Interviewer: The target is a bacterial Rrf2 family transcriptional regulator: MKISTKGRYALRVLMDVALHDNGDYISLKDISTRQDITIKYLEQIVSSLSKSGYLISMRGNNGGYRLAMEPKDCNIGEMLRAIEGNLNPVECVAGDTGIGCPLSNSCTTLPFWKGLDEVVNNYINSYTLQDLIDQN

The starting binder is an antibody Fv: VH: QVELVQSGAEVKKPGESLKISCKGSGYTFTDGFIGWVRQAPGKGLEWMGIINPANGRTRYSPSFQGQVTISADKSISTAYLQWSSLKASDTAMYYCARLDVDEYPWALAYWGQGTLVTVSS VL: DIALTQPASVSGSPGQSITISCTGTSSDVGRHNDLSWYQQHPGKAPKLMIYEVNKRPSGVSNRFSGSKSGNTASLTISGLQAEDEADYYCSSLARYIDKRVFGGGTKLTVL

Modelled complex:
């Protein structure tokens, strides 16, 4: 399993917005400066986060972003899966009804990969954005 | 054209279960959110909650937390509102509405026709 | 409990301009622009008339306009017509998407 640059930056962006949340919108310029992320790439990140329901945007030159939900309600595993699509260690453990690995029923290592997938999901699902804020 | 078509009117008794539906068409169902709005007879609009059909995540208004279940089946572009045990006070019109982040951001731009639920002994 | 206060009713004559107010708190109205207005005719679903305080969706007459001052948003209908007779609701996201609220509604009567 790999967390892409998109997933890592999405988490950094959410943390940044949460830590600077004063009830107002937070500008892309401010996030870009603090996080050292180009405006162009940041626009992709915040668009994905908004479409997934983690940010509320305001359009225009004085626009910005704010959290769509309380940090305690923002599950990290769910956010990462929304941004990355899935986080399975191998395709065979995707868990859908016969889509994915054609060898899943005959693979002798599948129980091992399912165990790894469970550990990863249990870990990332145990954190909220508030938990990460509190550890900082 | 974005269209939301809701299931037909329901007449129920207290204690019965009910699941009403809202089918979306004319757009990618997983692009955007579905909200539910209650309107009791002669009363105003009340926000009930929202679902993201892409991942099934729901958020309920505090007044409706634990009172109803919002769900979706993205394979058939349908959202649901469900009661396990109806009360007479659940008599109301129930609307679904689509919210988008790009077109008319976070506004209730597209509404279903409503489903009248009548609960009486 | 209700975060958005609207007058219960307003009235006007054809051709007149009328204004419907929607008053909330800094967090509901004052600080952000996630405020919208809905028109509802009897027996019909609500229709979006104004979003982001003052923007009109496609197909809404320019007789409808919105504004905000402090913690009060306003819907103004100019050139009042008989078909404008309806209930009008403001709505705000307040702070988060699960905390959306509606005003109590305003009955507009066209005399």
């Amino acid at each position: 399993m790999k967390i892409s640059t998109k997933g890592r930056y999405a988490l950094r962006v959410l943390m940044d917005v949460a830590l600077h949340d004063n009830g107002d919108y937070i500008s892309l310029k401010d996030i870009s400066t603090r996080q050292d992320i180009t405006i162009k790439y940041l626009e992709q990140i915040v668009s994905s986060l908004s479409k997934s329901g983690y940010l509320i945007s305001m359009r225009g030159n004085n626009g910005g972003y704010r959290l769509a939900m309380e940090p305690k309600d923002c599950n990290i595993g769910e956010m990462l899966r929304a941004i990355e699509g899935n986080l399975n260690p191998v395709e065979c453990v995707a868990g859908d009804t016969g889509i994915g690995c054609p060898l899943s029923n005959s693979c002798t290592t599948l129980p091992f990969w399912k165990g790894l997938d469970e550990v990863v999901n249990n870990y990332i699902n145990s954190y909220t954005l508030q938990d990460l804020i509190d550890q900082n | 054209q974005v269209e939301l078509v809701q299931s037909g009117a329901e007449v129920k008794k207290p204690g019965e279960s009910l699941k009403i539906s809202c089918k979306g068409s004319g757009y990618t169902f997983t692009d955007g959110f579905i909200g539910w709005v209650r309107q009791a007879p002669g009363k105003g609009l009340e926000w009930m909650g929202i679902i993201n059909p892409a991942n099934g995540r729901t958020r309920y208004s505090p007044s409706f937390q634990g009172q109803v279940t919002i769900s979706a089946d993205k394979s058939i572009s349908t959202a649901y509102l469900q009661w396990s045990s109806l009360k007479a006070s659940d008599t109301a019109m129930y609307y679904c509405a689509r919210l988008d982040v790009d077109e008319y951001p976070w506004a209730l731009a597209y509404w279903g026709q409503g489903t009248l639920v009548t609960v009486s002994s | 409990d209700i975060a958005l206060t609207q007058p219960a009713s307003v009235s006007g004559s054809p051709g007149q301009s009328i204004t419907i107010s929607c008053t909330g708190t800094s967090s509901d109205v004052g600080r952000h622009n996630d405020l919208s207005w809905y028109q509802q005719h009897p027996g019909k679903a609500p229709k979006l008339m104004i979003y982001e305080v003052n923007k009109r969706p496609s197909g809404v007459s320019n007789r409808f306009s919105g504004s905000k001052s402090g913690n009060t948003a306003s819907l103004t209908i100019s050139g009042l017509q008989a078909e404008d007779e309806a209930d009008y609701y403001c709505s705000s996201l307040a702070r988060y998407i699960d905390k959306r609220v509606f005003g109590g509604g305003t009955k507009l009567t066209v005399l």

Where do they meet?

Designer: The site covers helical S50 to S52, the stretch from G53 to R59, and the strand and loop from R66 to E70, along with Y25, D73 and A82. Target residues have no prefix; H: and L: mark the antibody's heavy and light chains, each numbered sequentially. All structures and outcomes here are computed predictions, untested by experiment.

Interviewer: Suppose someone swaps in H:A109D/L:D34Y/L:R95K. Is that an upgrade?

Designer: No, a large predicted downgrade. L:D34 in CDR-L1 hydrogen-bonds to Y25 and pairs with R66, while L:R95 in CDR-L3 pairs with D21. H:A109 in CDR-H3 has no stable contact. The mutant cannot be placed reliably, so the cause is unclear.

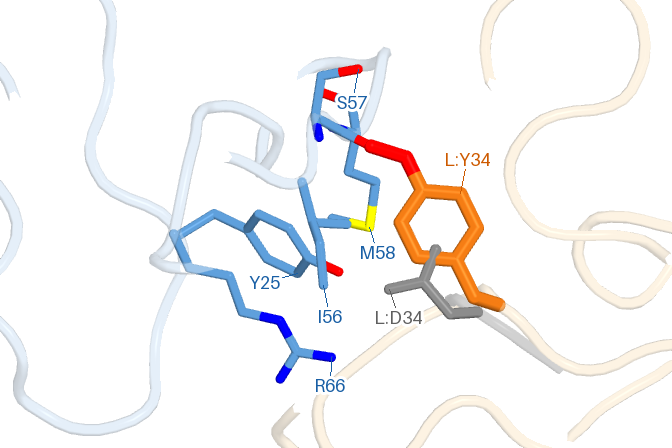
L:D34Y near Y25, M58 and R66, with the old side chain gray, the new one orange and target residues blue. Each close-up shows one of several predicted models, with close polar atoms joined by dashes; the description keeps to bonds found in a majority of the models.

Interviewer: Should I worry about binding with H:R57L/L:R31L/L:N33D?

Designer: No, it should improve greatly. In CDR-H2, H:L57 trades a salt bridge with E78 for packing against G53, Y54 and M69, a patch that plausibly suits a nonpolar side chain. Nearby H:N55 gains a hydrogen bond to the S52 backbone. In CDR-L1, L:L31 gives up a bond to the N22 backbone and only grazes G23 and D24, while L:D33 keeps the M58 contact. No mutation can take sole credit, and all three enter the incumbent, our running best.

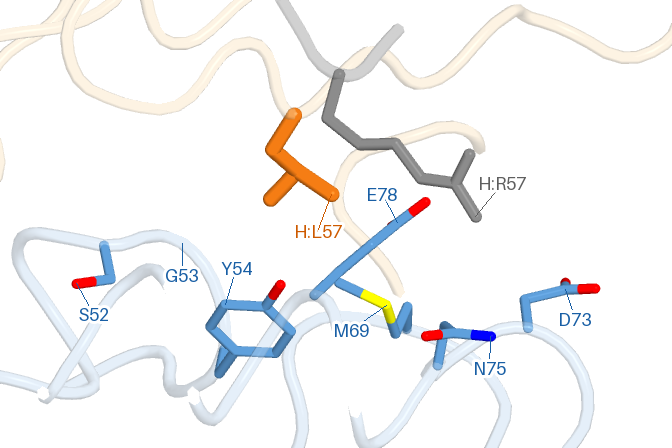
H:R57L beside G53, Y54, M69 and E78.

Interviewer: Does L:A94W/L:R95Y/L:I97Y reduce binding?

Designer: Yes, the prediction falls sharply. These CDR-L3 positions make backbone hydrogen bonds with R66 and A68, and supply the D21 salt bridge and packing against I56. Three aromatics may crowd this close fit, but the mutant has no trustworthy pose to show it.

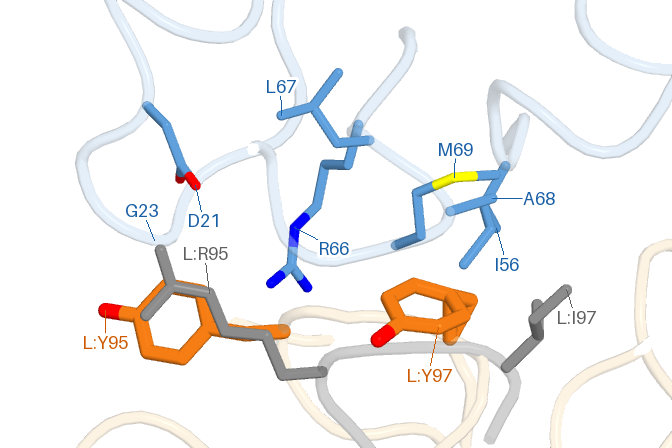
L:R95Y/L:I97Y near D21, I56, R66 and A68.

Interviewer: Is L:L93M/L:R95L a gain, a loss or neutral?

Designer: A large predicted loss. Within CDR-L3, L:M93 still rests against I56, and L:L95 keeps the backbone bond to R66. Leucine cannot pair with D21, which may explain the drop, though the more flexible methionine could contribute.

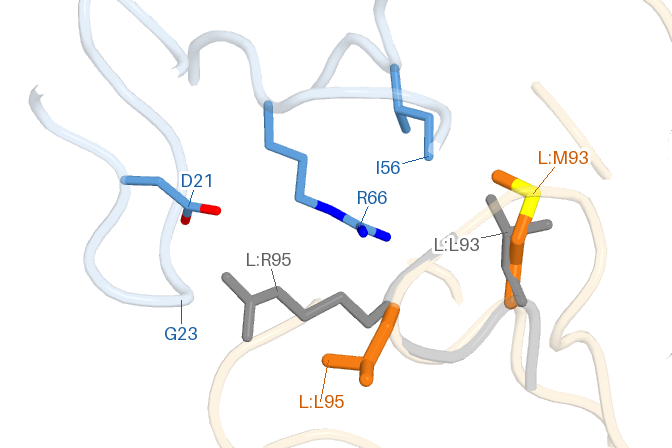
L:L93M/L:R95L with D21, I56 and R66.

Interviewer: Does H:N55Q/L:L93W make a better binder?

Designer: No, a much worse one is predicted, with no dependable placement. H:N55 bonds to the S52 backbone and lies against A82, while L:L93 meets I56. Both replacements are larger, so either might overfill its space.

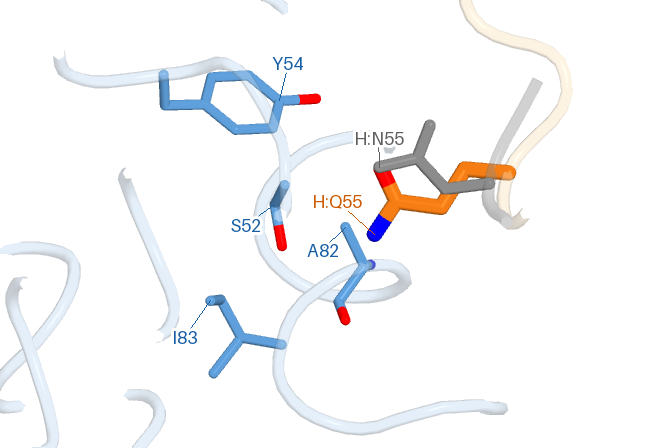
H:N55Q laid onto the incumbent's pose, near S52, Y54 and A82.

Interviewer: What happens to binding if I introduce H:N52D/H:N55V/L:L31A?

Designer: It is expected to decrease steeply. The CDR-H2 asparagines lose their hydrogen bonds to the backbone at K51 and S52. An amide side chain can donate such bonds, whereas aspartate and valine cannot. L:A31 stays marginal, like the leucine. Elsewhere, H:L57 leaves G53 and M69, H:R59 loses its D73 salt bridge, and L:D98 approaches the similarly negative D73.

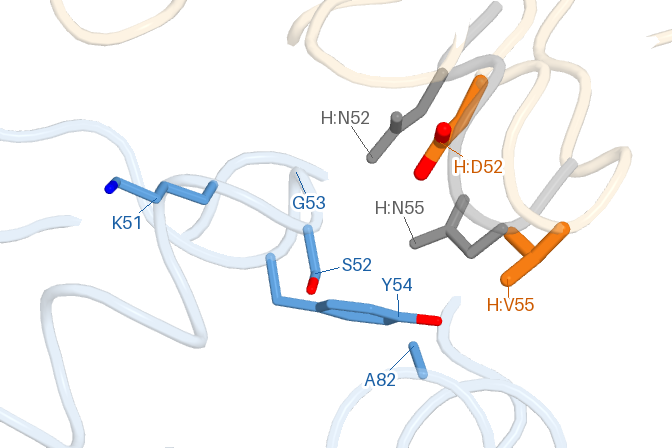
H:N52D/H:N55V near K51, S52 and A82.

Interviewer: Would swapping in L:D34L/L:L35V be an upgrade?

Designer: Yes, a predicted upgrade, and both CDR-L1 mutations join the incumbent. L:L34 surrenders the bonds to Y25 and R66 and only brushes Y25 and I56 to M58. Position L:35 has no lasting contact either way. Around them, L:L31 settles against R66, L:H32 hydrogen-bonds to Y25, and L:E52 in CDR-L2 pairs with target R59, while L:H32 and L:A94 release R66. The benefit may come from this rearrangement of neighbours.

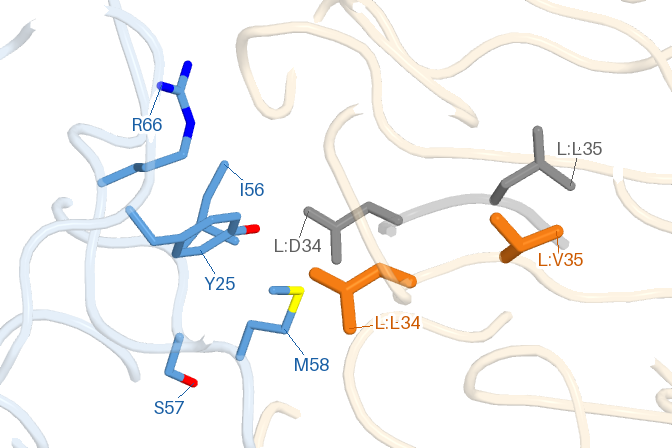
L:D34L/L:L35V with Y25, I56, M58 and R66.

Interviewer: Should I worry about binding with L:I97V/L:K99W?

Designer: Yes, it is predicted to worsen. L:I97 fits against I56 and A68 and bonds backbone to backbone with A68; the shorter valine merely skims E70. Also in CDR-L3, L:W99 reaches G53 and A68 where the incumbent's lysine has no stable contact, but that apparently fails to compensate.

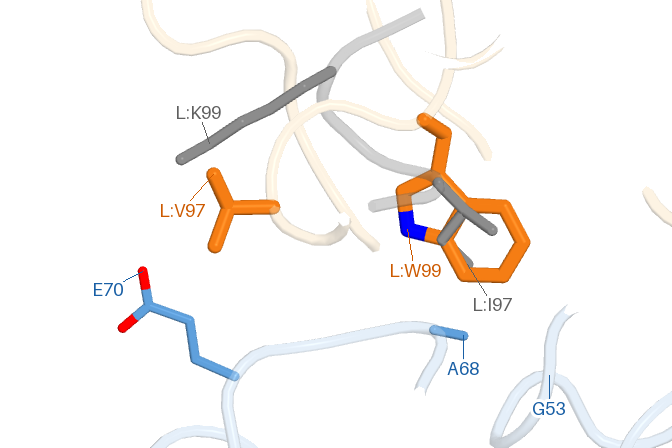
L:I97V/L:K99W near G53, A68 and E70, with the old binder laid onto the new pose.

Interviewer: Does H:N55K/H:V101H reduce binding?

Designer: Yes, substantially in the model. H:K55 stays against A82 but bonds to the backbone of G85 instead of S52. In CDR-H3, H:V101 covers S50 and K51, whereas histidine retains only K51. Both changes seem to loosen the hold on that helix.

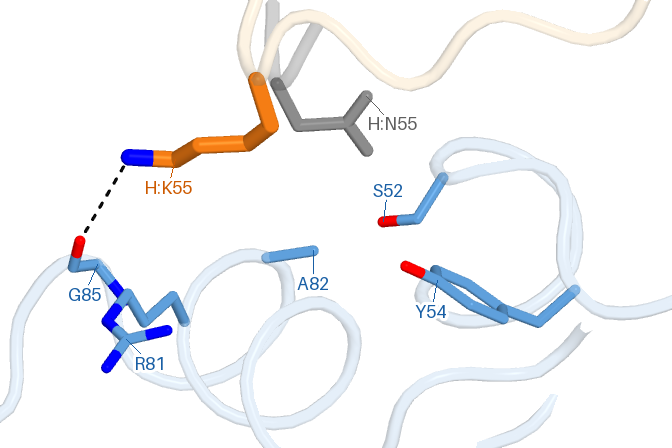
H:N55K with S52, A82 and G85.

Interviewer: How would you label H:R59Y/L:L31A: gain, loss or neutral?

Designer: A predicted loss. H:R59 in CDR-H2 forms a salt bridge with D73, while the uncharged tyrosine just grazes M69. Alanine at L:31 scarcely reaches R66. H:L57 also loses Y54 and M69, and L:E52 loses target R59. New contacts from L:L34 to M58 and from L:R95 to R66 and L67 seem insufficient to offset this.

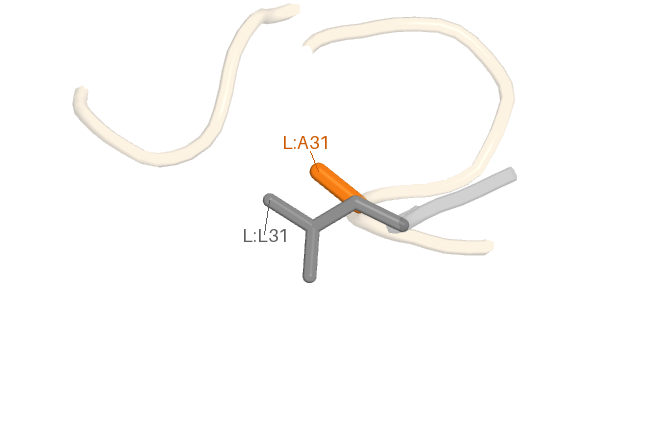
L:L31A, with the old binder laid onto the new pose and no target residue close enough to draw.

Interviewer: Does H:L57I/H:P105E make this a better binder?

Designer: No, a far worse one by prediction. Isoleucine branches closer to the backbone than leucine and keeps Y54 while losing G53 and M69, so shape may matter there. In CDR-H3, H:E105 turns proline's packing against target R59 into a salt bridge. That pairing is chemically sensible, but removing proline could loosen the loop.

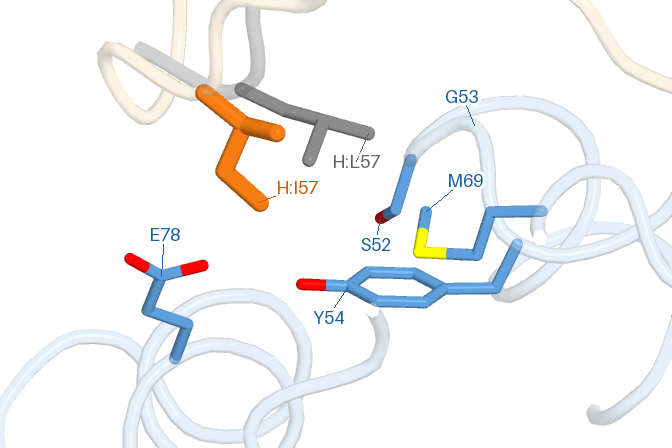
H:L57I beside G53, Y54 and M69.

Interviewer: Say I introduce H:L57M/L:Y96L/L:I97Y. What happens?

Designer: Computed binding decreases greatly. Methionine preserves the contacts of H:L57, which points suspicion toward CDR-L3. There the L:Y96 ring spans L67 to E70, while leucine only brushes I56 and A68. L:Y97 takes over part of that surface but lacks the I56 contact and the A68 backbone bond. H:R59 exchanges its D73 salt bridge for a bond to that residue's backbone, and L:L31 leaves R66, although H:W106 gains hydrogen bonding to S57.

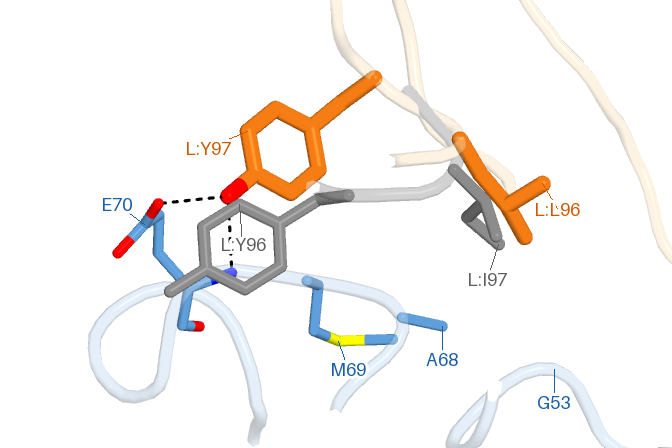
L:Y96L/L:I97Y near A68, M69 and E70, with the old binder laid onto the new pose.

Interviewer: Suppose someone swaps in H:N52H/H:D102P. An upgrade?

Designer: No, a modelled downgrade. Histidine keeps the bond to the K51 backbone but only leans against S52. Proline in CDR-H3 removes the charge that pairs with K51 and hardly reaches target R59. H:V101 also loses K51, L:L31 loses R66, and L:H32 loses its Y25 hydrogen bond, suggesting a wider disturbance.

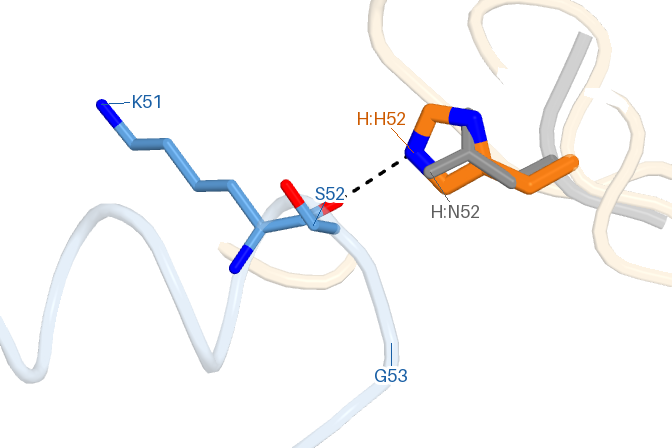
H:N52H with K51, S52 and G53.

Interviewer: Should L:L31Y/L:H32Y/L:R95G worry me?

Designer: Yes, predicted binding worsens severely. L:Y31 adds hydrogen bonds to R66 and the G23 backbone, and L:Y32 lies against Y25, I56 and R66, though without histidine's bond to Y25. Glycine at L:95 loses the backbone bond to R66, L:I97 stops packing against A68, and L:E52 parts from target R59. Glycine may make CDR-L3 too flexible, but its effect is not isolated.

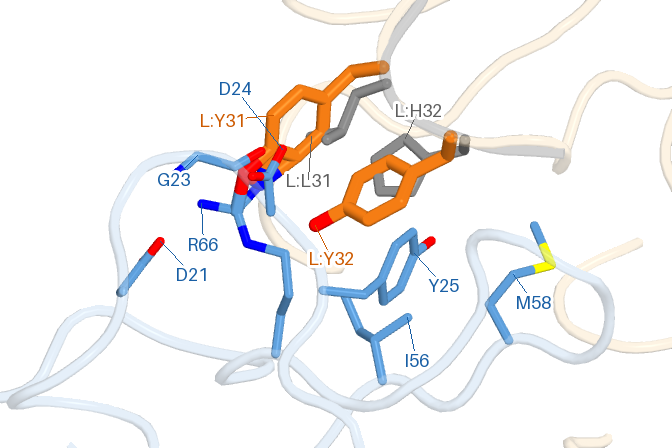
L:L31Y/L:H32Y near G23, Y25, I56 and R66.

Interviewer: Does H:N52L/H:N55Y reduce binding?

Designer: Yes, a reduction is predicted. Leucine sits against S52 but cannot make asparagine's hydrogen bonds. Tyrosine bonds to the backbone of A82 instead of S52, and H:L57 loses Y54. This again suggests that small amides suit the backbone at K51 and S52.

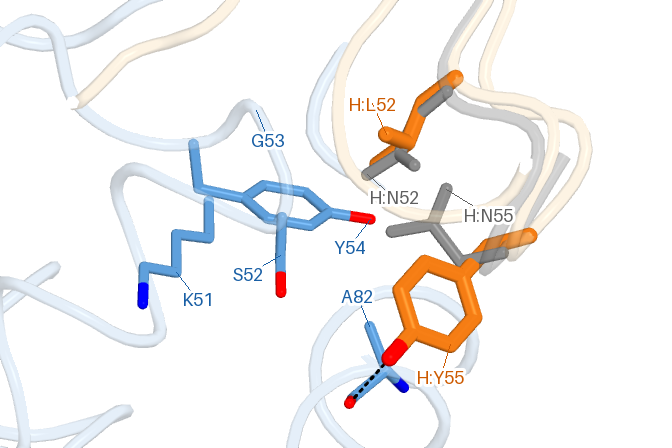
H:N52L/H:N55Y with K51, S52, Y54 and A82.

Interviewer: Gain, loss or neutral for H:N55D/H:L57F/L:L31H?

Designer: A large computed loss. H:D55 only grazes A82, and both it and H:N52 lack the bond to S52. Phenylalanine keeps M69 but loses G53 and Y54, perhaps because the ring fits poorly. L:H31 adds hydrogen bonding to R66 and L:L34 gains M58, without rescuing the mutant.

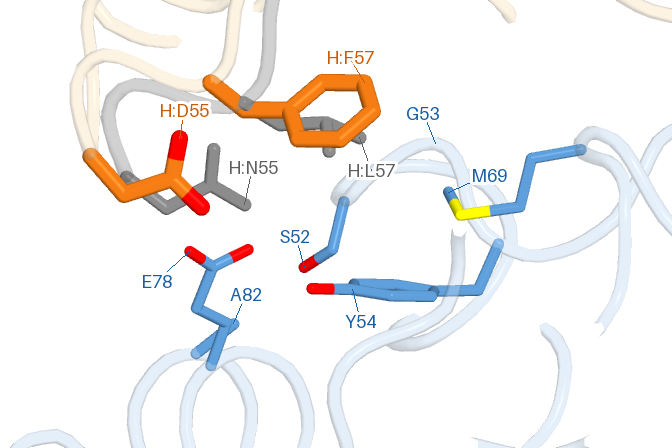
H:N55D/H:L57F near S52, G53, Y54, M69 and A82.

Interviewer: Which design is best overall?

Designer: The incumbent carrying H:R57L/L:R31L/L:N33D/L:D34L/L:L35V, predicted to be far better than the start and with a confidently modelled interface: VH: QVELVQSGAEVKKPGESLKISCKGSGYTFTDGFIGWVRQAPGKGLEWMGIINPANGLTRYSPSFQGQVTISADKSISTAYLQWSSLKASDTAMYYCARLDVDEYPWALAYWGQGTLVTVSS VL: DIALTQPASVSGSPGQSITISCTGTSSDVGLHDLVSWYQQHPGKAPKLMIYEVNKRPSGVSNRFSGSKSGNTASLTISGLQAEDEADYYCSSLARYIDKRVFGGGTKLTVL

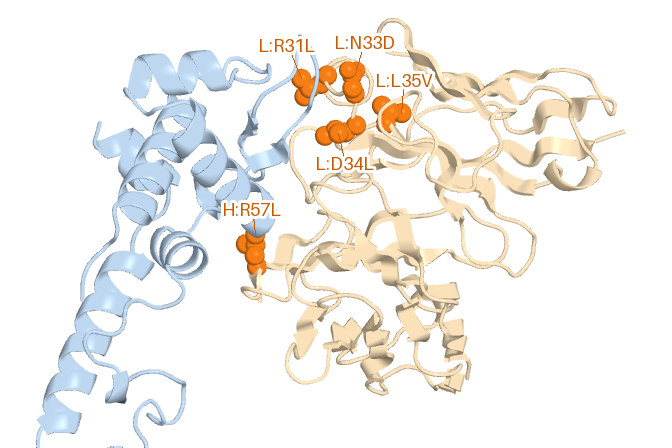
The whole final complex, with the target pale blue, the binder pale orange and side chains that differ from the start as orange spheres.

Interviewer: What does this target want from a binder?

Designer: On the heavy chain, the predictions favor asparagines at H:52 and H:55 for the backbone at K51 and S52, and leucine at H:57 for G53, Y54 and M69. They favor complementary charges, H:R59 for D73 and H:D102 for K51, with nonpolar packing from H:F33, H:V101, H:P105 and H:W106.

On the light chain, they favor an intact CDR-L3: L:L93 against I56, L:R95 with its backbone bond to R66, aromatic L:Y96 across L67 to E70, and L:I97 against I56 and A68. In CDR-L1, the favored combination has leucines at L:31 and L:34, with L:H32 hydrogen-bonding to Y25.

The mutations come in groups, so each preference is an inference. Still, the predictions argue against crowding CDR-L3 with aromatics, replacing L:R95 or the CDR-H2 asparagines, and giving up well-fitted packing for an extra hydrogen bond or salt bridge.